# Side-chain replacements in a minibinder against the HTH-type transcriptional regulator SrpR

Target sequence, from the bacterial regulator SrpR: MRGHDSAAPEATTSTGALQLRARERRERILDAALQVFTRRGYREATMDDVAVAARTSKGGVYFHFPGKEALFLALLDRSAELLLRRTNEALAAAPDPAGKLDAALDVILRLFSEHRALARLFLVEALAAGPAVHHALIEVRYRFATLIASELERAQEQGAIPPLDAHLAATACFGAVYEVVTQWLLSGQPAELTQAAPELRRLLRRMLGIPESPENGKT

Starting binder sequence, 67 residues: SKMTEKEVVEKLLKYMDILESDDDLEEFAKAKKEYKAILRSIIENADLSDEEKQIFLEVLDLLFPDQ

Predicted starting complex, target first:
């Protein structure tokens, strides 16, 4: 996974154009792969299916992705980066720890709701994908726990929450959300994932020791 | 004669396009390896500063990863 964290090489104007064109072609193939994996499932999907869906040759797909596992891992990485970026933006925009919790939870639930097929692929069907994919999923969860833990550490330093084990608390918070999303994918309950937000927010606030506001209690 | 930066970019794009049109995966793998070696030589002999050559070689490795 460490190879996926490498920054793009320092660009000249010309090398930037090369990387942009390659990225655009790569993105089209990833979009096609998403359609194929969600339609056929990971196990039944083939690289030929992806080439057809992307309207390109076998060489066109293999130039960017040397196999189904590589393609699936790249799709996971793209999806995780989007979710992490949107969560971090929501955290940065909010004024205080309670606002940060609300904003992050809302973004996470909305992204899973808007991308149900993708969520099912990674949270349910990825179990069939093998050890490399399982390791990548663990790495994604660790990245989220680290992001949340750093926010909890700041909140503790500010006296906004009581002392706690920030990484363990972050892991527990993420785990609670993860399980609610997974049960929604498997059972279809609640009918709309975002219906879970009010109770999840209350539970997470209590877990973290964030005081309830008396004025906001009636909304 | 030495190639300009623009000509090096055009060569990279050309070889990428050729590989991306190939439906024979056995020939694809062989061609990718050969084309990477050719492009490395082109970059090393181009009219580029040492720093520019290093950047292009890193981009080559990014676009043509070993498998």
């Amino acid at each position: 996974m460490r190879g996926h964290d490498s920054a793009a090489p320092e660009a000249t104007t010309s090398t930037g154009a090369l990387q942009l064109r390659a990225r655009e072609r790569r993105e089209r193939i990833l979009d096609a792969a998403l359609q194929v994996f969600t339609r056929r499932g990971y196990r039944e999907a083939t690289m030929d299916d992806v080439a057809v869906a992307a309207r390109t040759s076998k060489g066109g797909v293999y130039f960017h992705f040397p196999g189904k596992e590589a393609l699936f891992l790249a799709l996971l990485d793209r999806s995780a980066e989007l979710l992490l970026r949107r969560t971090n933006e929501a955290l940065a925009a909010a004024p205080d720890p309670a606002g940060k919790l609300d904003a992050a939870l809302d973004v996470i639930l909305r992204l899973f709701s808007e991308h149900r097929a993708l969520a099912r692929l990674f949270l349910v069907e990825a179990l069939a994908a093998g050890p490399a994919v399982h390791h990548a999923l663990i790495e994604v969860r660790y990245r989220f726990a680290t992001l949340i833990a750093s926010e909890l550490e700041r909140a503790q330093e500010q006296g906004a929450i009581p002392p706690l084990d920030a990484h363990l608390a972050a892991t527990a918070c993420f785990g609670a959300v993860y399980e609610v999303v997974t049960q929604w994918l498997l059972s279809g309950q609640p009918a709309e994932l975002t219906q879970a937000a009010p109770e999840l927010r209350r539970l997470l606030r209590r877990m973290l020791g964030i005081p309830e506001s008396p004025e906001n209690g009636k909304t | 004669s030495k190639m300009t930066e623009k000509e090096v970019v055009e060569k990279l794009l050309k070889y990428m396009d050729i590989l991306e049109s190939d439906d024979d995966l056995e020939e694809f793998a062989k061609a990718k390896k050969e084309y990477k070696a050719i492009l490395r030589s082109i970059i090393e002999n181009a009219d580029l500063s040492d720093e520019e050559k290093q950047i292009f070689l890193e981009v080559l490795d990014l676009l043509f990863p070993d498998q």

The site spans two parts of the target. One is a helical stretch that presents Ser14, Thr15, Leu18, Gln19, Arg21 and Arg25. The other runs from Thr56 to Pro66 and includes Ser57, Lys58, Gly59, Gly60 and the aromatic residues Tyr62, Phe63 and His64.

In the starting design, binder helix 1 lays Val9, Leu12 and Leu13 against target Leu18, and Met16 and Leu19 against target Phe63. Binder Glu20 reaches both parts of the site, forming a salt bridge with Arg25 and hydrogen bonds with Ser57, Gly60 and His64. The following binder loop and helix 2 meet the target surface from Ser57 to Phe63, while helix 3 rests on target Thr15 and Gln19.

All structures and effects on binding described here are computed, not measured. Each trial is compared with the working design, the best variant up to that point.

## 1. Phe64→Leu

Predicted affinity for the target decreases following Phe64→Leu, with the starting design as reference. Binder Phe64 lies in the loop after helix 3 and rests against target Phe63. The leucine variant cannot be placed reliably on the target, so its contacts are unknown. Leucine is hydrophobic but smaller and lacks a flat ring, which suggests that aromatic packing matters here. Phe64 is retained.

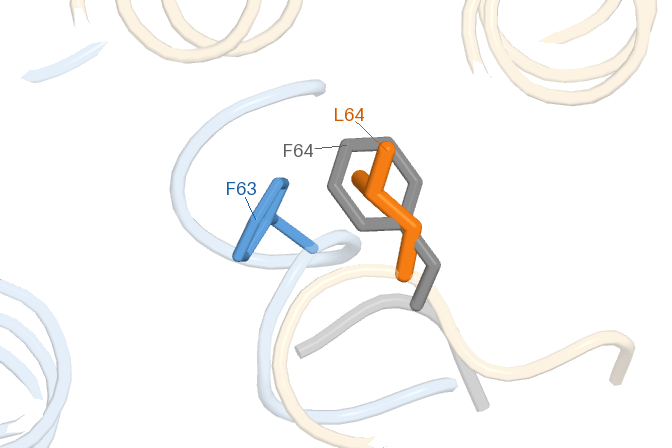
Binder Phe64→Leu is shown beside target Phe63, with the old side chain in gray, the new one in orange and the target residue in blue. In every panel, a dashed line is a polar contact in that particular model; the discussion ignores those that don't recur across predictions.

## 2. Leu25→Ser

Leu25→Ser in the binder is predicted to weaken binding greatly. Leu25, in helix 2, lies against target Lys58 and Tyr62, whose methylene chain and ring can both accommodate a nonpolar neighbor. The serine variant yields no dependable bound arrangement. A short, polar side chain probably cannot cover this surface, and the working design keeps leucine.

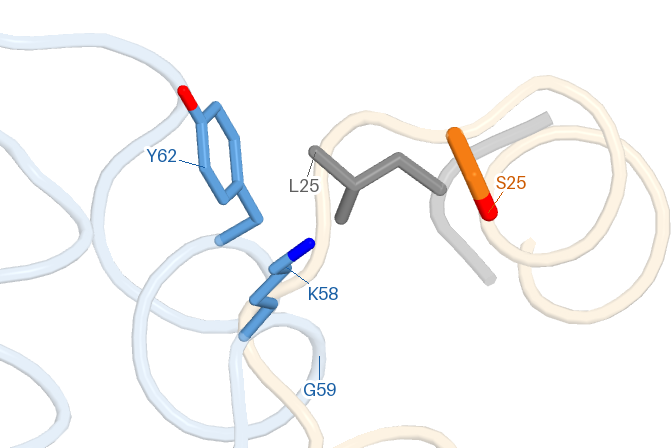
Leu25→Ser is shown with target Lys58, Gly59 and Tyr62, the variant superimposed on the earlier design's pose.

## 3. Ile55→Tyr

The computed binding outlook for Ile55→Tyr is strongly negative. Ile55, in binder helix 3, contacts target Thr15, whereas the position of the tyrosine variant on the target is uncertain. One plausible reading is that the long, rigid phenol group does not fit the space that isoleucine occupies. The starting sequence remains the working design.

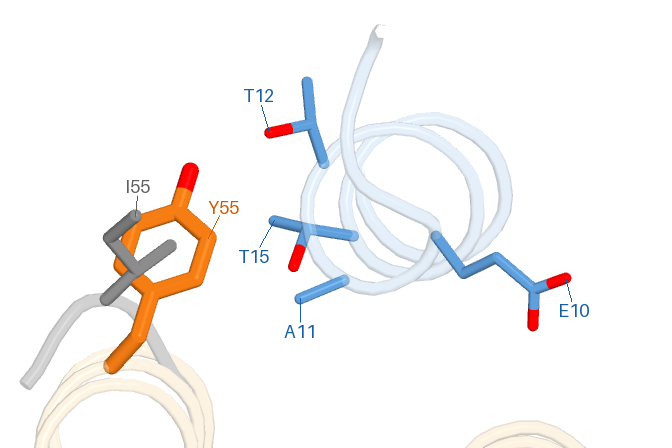
Ile55→Tyr is shown with target Glu10, Ala11, Thr12 and Thr15.

## 4. Leu25→Lys

Modelled affinity falls sharply following Leu25→Lys. The replacement removes the helix 2 leucine that meets target Lys58 and Tyr62, and no trustworthy complex emerges to show what takes its place. Lysine has the length that serine lacks, but it would bring a positive charge near target Lys58 and give up leucine's branched nonpolar end. Either could contribute to the loss, and the replacement is dropped.

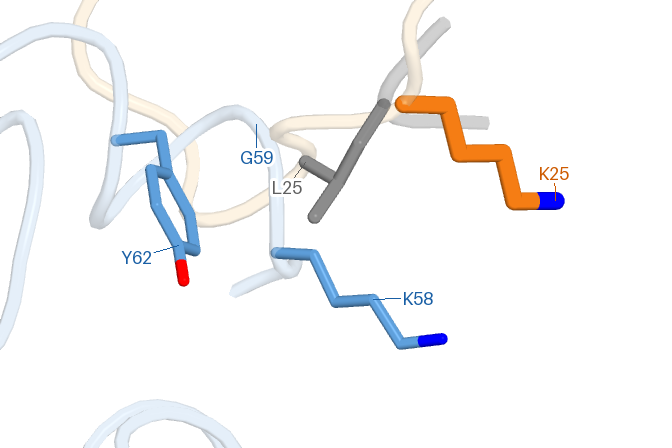
Leu25→Lys is overlaid on the earlier design's pose, next to target Lys58, Gly59 and Tyr62.

## 5. Ala29→Tyr

Ala29→Tyr in the binder is predicted to strengthen binding. Ala29 sits one turn beyond Leu25 in helix 2 and has no consistent contact with the target. Tyrosine reaches just far enough to graze target Tyr62 and Pro66. An aromatic ring is a suitable partner for both, so it may extend the edge of the interface, although such light contact explains the gain only in part. Elsewhere, binder Glu5 comes close to the similarly charged target Glu10. Tyr29 enters the working design.

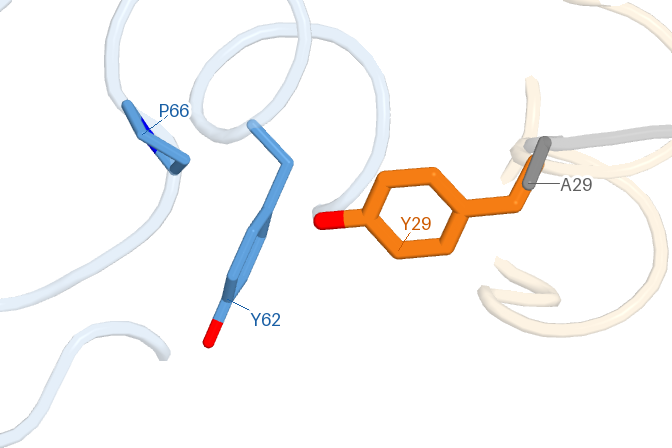
Ala29→Tyr is shown with target Tyr62 and Pro66.

## 6. Ile55→Glu

The predicted binding outlook for Ile55→Glu is neutral. Glutamate only brushes target Thr15, against which the helix 3 isoleucine packs. Meanwhile, binder Phe56 gains contact with target Leu18, and binder Glu5 is no longer near target Glu10. These shifts may offset the lighter contact, or close packing at position 55 may be dispensable. Tolerance of a flexible, charged residue is consistent with bulk or shape being the difficulty for tyrosine. Ile55 stays.

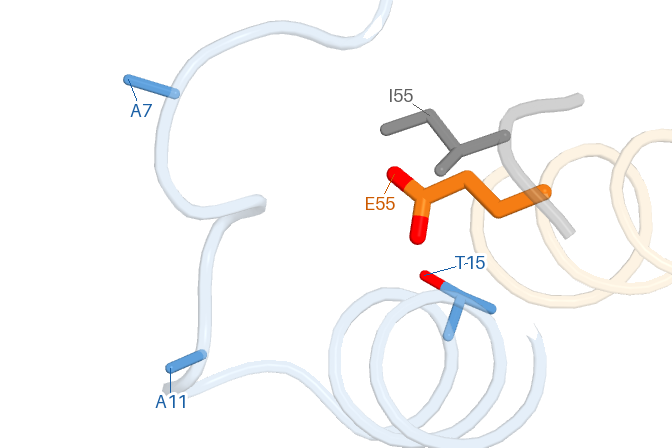
Ile55→Glu is shown with target Ala7, Ala11 and Thr15.

## 7. Phe28→Met

Relative to the working design, computed affinity decreases following Phe28→Met. Phe28, in binder helix 2, spans target Gly59, Tyr62 and Phe63. Methionine keeps the aromatic partners but loses Gly59. Glycine leaves the backbone exposed, and a broad ring probably covers that surface better than a narrow, flexible chain does.

In the same variant, binder Lys32 gains contact with target Phe63, binder Asp23 stops packing against target Ser57, and binder Glu5 is no longer close to target Glu10. The working design keeps Phe28.

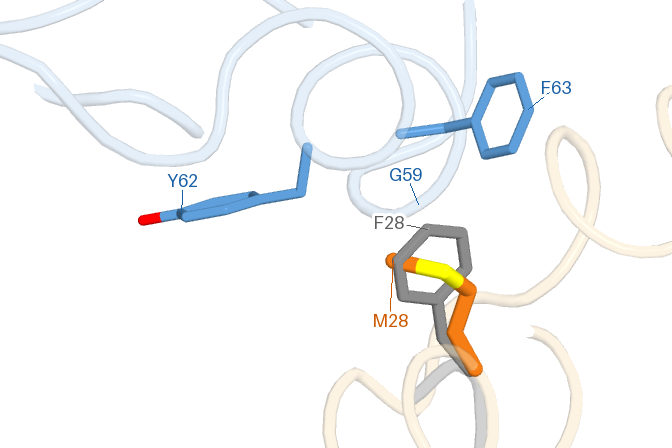
Phe28→Met is shown with target Gly59, Tyr62 and Phe63.

## 8. Leu12→Phe

Leu12→Phe in the binder is expected to strengthen binding. Both side chains project from helix 1 onto target Leu18, so no new partner accounts for the improvement. The larger ring may fill the space around Leu18 more completely while keeping the contact hydrophobic. Phe12 is carried forward alongside Tyr29.

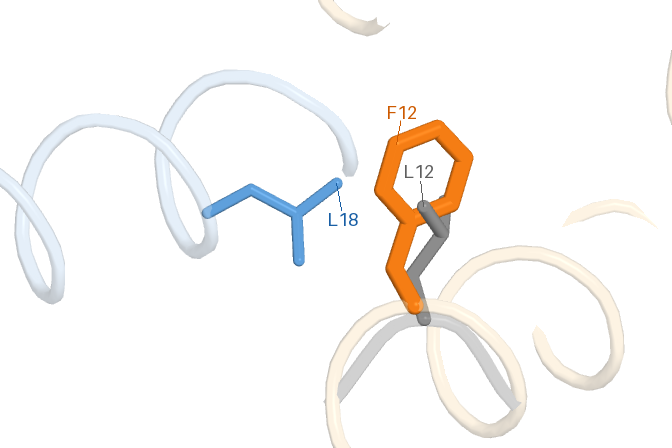
Leu12→Phe is shown with target Leu18.

## 9. Asp17→Glu

For Asp17→Glu, the modelled binding outlook is neutral. Asp17, in binder helix 1, forms a salt bridge with target Arg21. Glutamate, longer by a methylene group, keeps that pairing and also reaches target Arg25. The added salt bridge may bring little because charged groups must shed water and lose mobility to pair, and because Arg25 already has a partner in binder Glu20. Asp17 is retained.

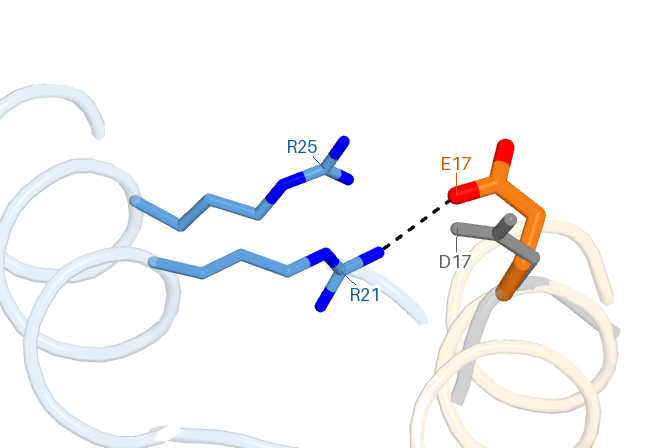
Asp17→Glu is shown with target Arg21 and Arg25.

## 10. Asp22→Met

Predicted affinity increases over that of the working design following Asp22→Met. Position 22 lies in the binder loop between helices 1 and 2, where its backbone hydrogen-bonds to the backbone of target Gly59. Methionine preserves this bond and adds one from its own backbone to target Ser57, while neighboring binder Asp23 loses its packing against Ser57.

Because these bonds use the binder's main chain, the side chain's effect is probably indirect, perhaps through a change in the loop's preferred shape. Met22 joins Phe12 and Tyr29 in the working design.

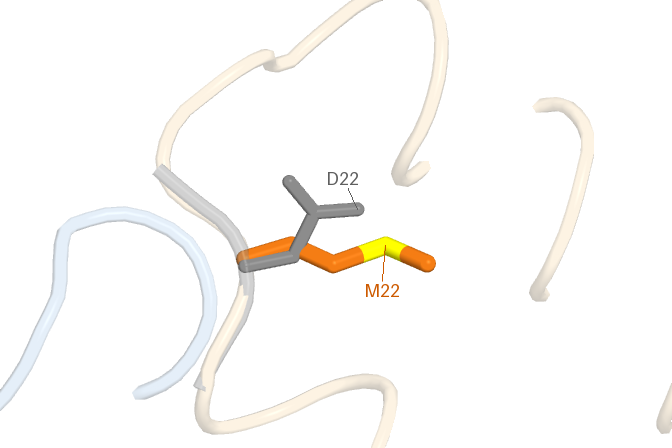
Asp22→Met is shown with no target residue near enough to be drawn.

## 11. Leu25→Lys

Leu25→Lys, now made in the updated binder, is predicted to weaken binding. Lysine keeps leucine's contact with target Tyr62 but loses the one with target Lys58. Elsewhere, binder Glu20 loses its hydrogen bond to target His64, and binder Leu13 picks up contact with target Arg21. The penalty is less severe than in trial 4, possibly because the replacements adopted since then help hold the complex in place. Leu25 remains.

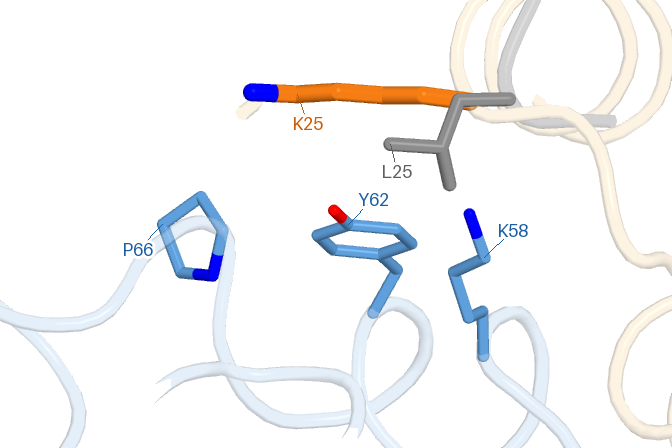
Leu25→Lys is shown with target Lys58, Tyr62 and Pro66.

## 12. Leu13→His

The computed binding outlook for Leu13→His is neutral. Leu13, in binder helix 1, rests on target Leu18. Histidine maintains that contact and hydrogen-bonds to target Arg21 through both its side chain and its backbone. The polar gains may be balanced by the cost of placing a less hydrophobic group against Leu18. The working design keeps Leu13.

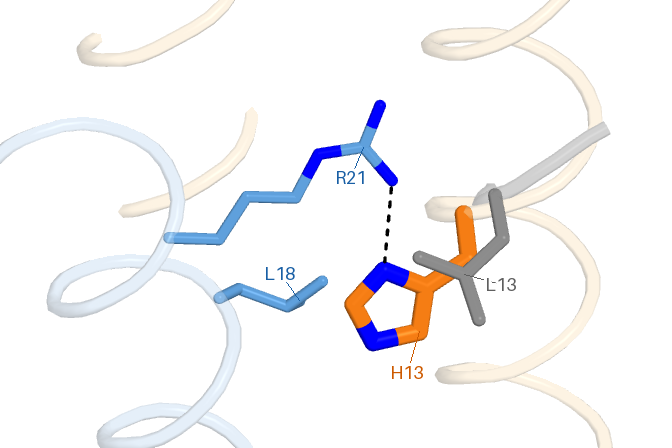
Leu13→His is shown with target Leu18 and Arg21.

## 13. Leu25→Glu

Modelled affinity decreases following Leu25→Glu. Like lysine at this helix 2 position, glutamate retains contact with target Tyr62 and loses it with target Lys58. No salt bridge appears despite the complementary charge. Since serine, lysine and glutamate all rank below leucine, charge repulsion cannot be the common cause. The likelier requirement is a nonpolar side chain that covers Lys58 and Tyr62 together, and Leu25 is kept.

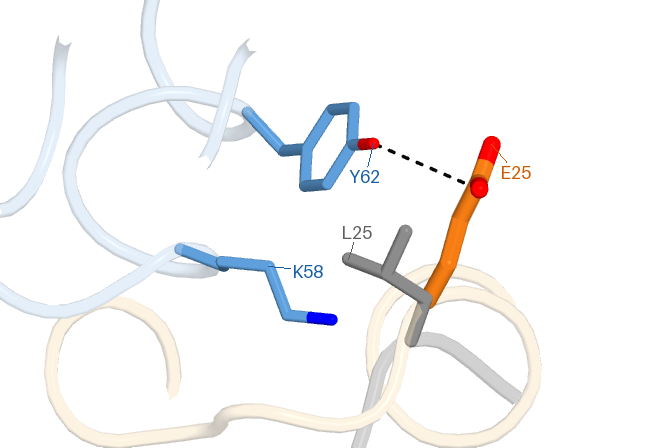
Leu25→Glu is shown with target Lys58 and Tyr62.

## 14. Phe56→Tyr

Phe56→Tyr in the binder leaves predicted binding about as it is. Either ring extends from helix 3 to lie against target Thr15, and the added hydroxyl finds no hydrogen-bond partner on the target. The variant loses the hydrogen bond from binder Glu5 to target Ser14 and the packing of binder Ile55 against Thr15, which suggests that neither is essential. Phe56 is retained.

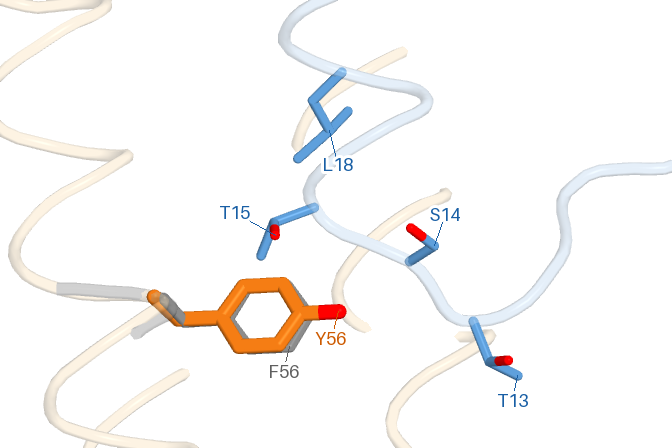
Phe56→Tyr is shown with target Thr13, Ser14, Thr15 and Leu18.

## 15. Leu62→Met

The expected binding outlook for Leu62→Met is neutral. Leu62, near the end of binder helix 3, sits against target Gln19, while methionine makes only glancing contact with it. Loosening this contact has little effect, so it may contribute only modestly, or the similarly hydrophobic methionine may be an adequate substitute. The working design is unchanged.

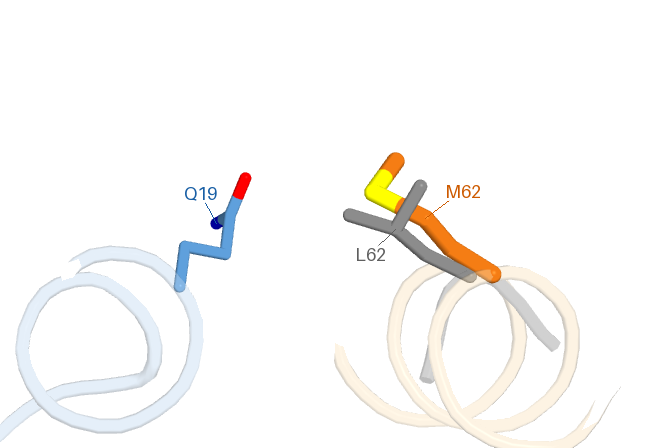
Leu62→Met is shown with target Gln19.

## Final design and the preferences of the site

The best design overall carries Leu12→Phe/Asp22→Met/Ala29→Tyr, and its predicted binding is far better than that of the starting design.

Final binder sequence: SKMTEKEVVEKFLKYMDILESMDDLEEFYKAKKEYKAILRSIIENADLSDEEKQIFLEVLDLLFPDQ

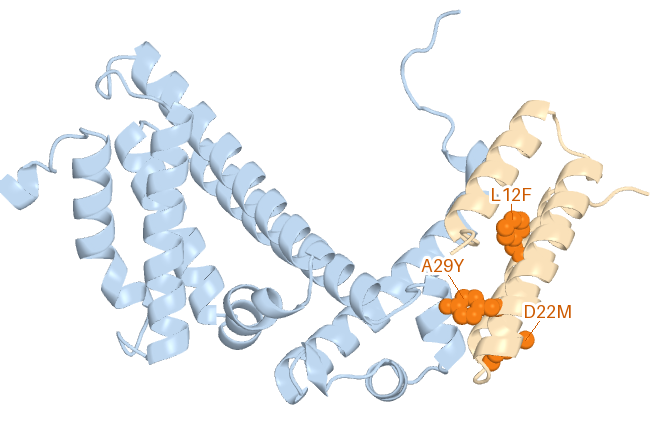
The whole final complex is shown with the target in pale blue, the binder in pale orange and the side chains that differ from the start as orange spheres.

The predictions favor nonpolar coverage of the target surface formed by Lys58, Gly59, Tyr62 and Phe63. Among the residues tried, that means leucine at binder position 25 and phenylalanine at 28 and 64, with tyrosine at 29 reaching toward target Pro66. Against target Leu18, they favor phenylalanine over leucine at binder position 12. In the binder loop, they favor methionine over aspartate at 22, with backbone hydrogen bonds to target Ser57 and Gly59.

Acidic binder residues complement target Arg21 and Arg25, with aspartate and glutamate serving about equally at position 17. Binder Glu20 links both parts of the modelled site, and binder Val9, Met16, Leu19 and Val59 add hydrophobic contact, although no trial tests these positions. Binder positions 13, 55, 56 and 62 accept histidine, glutamate, tyrosine and methionine, respectively, without clear gain, and extra hydrogen bonds or salt bridges do not necessarily raise predicted affinity.

The predictions argue against polar or charged side chains at binder position 25, against exchanging the rings at 28 and 64 for nonaromatic side chains, and against a bulky tyrosine at 55.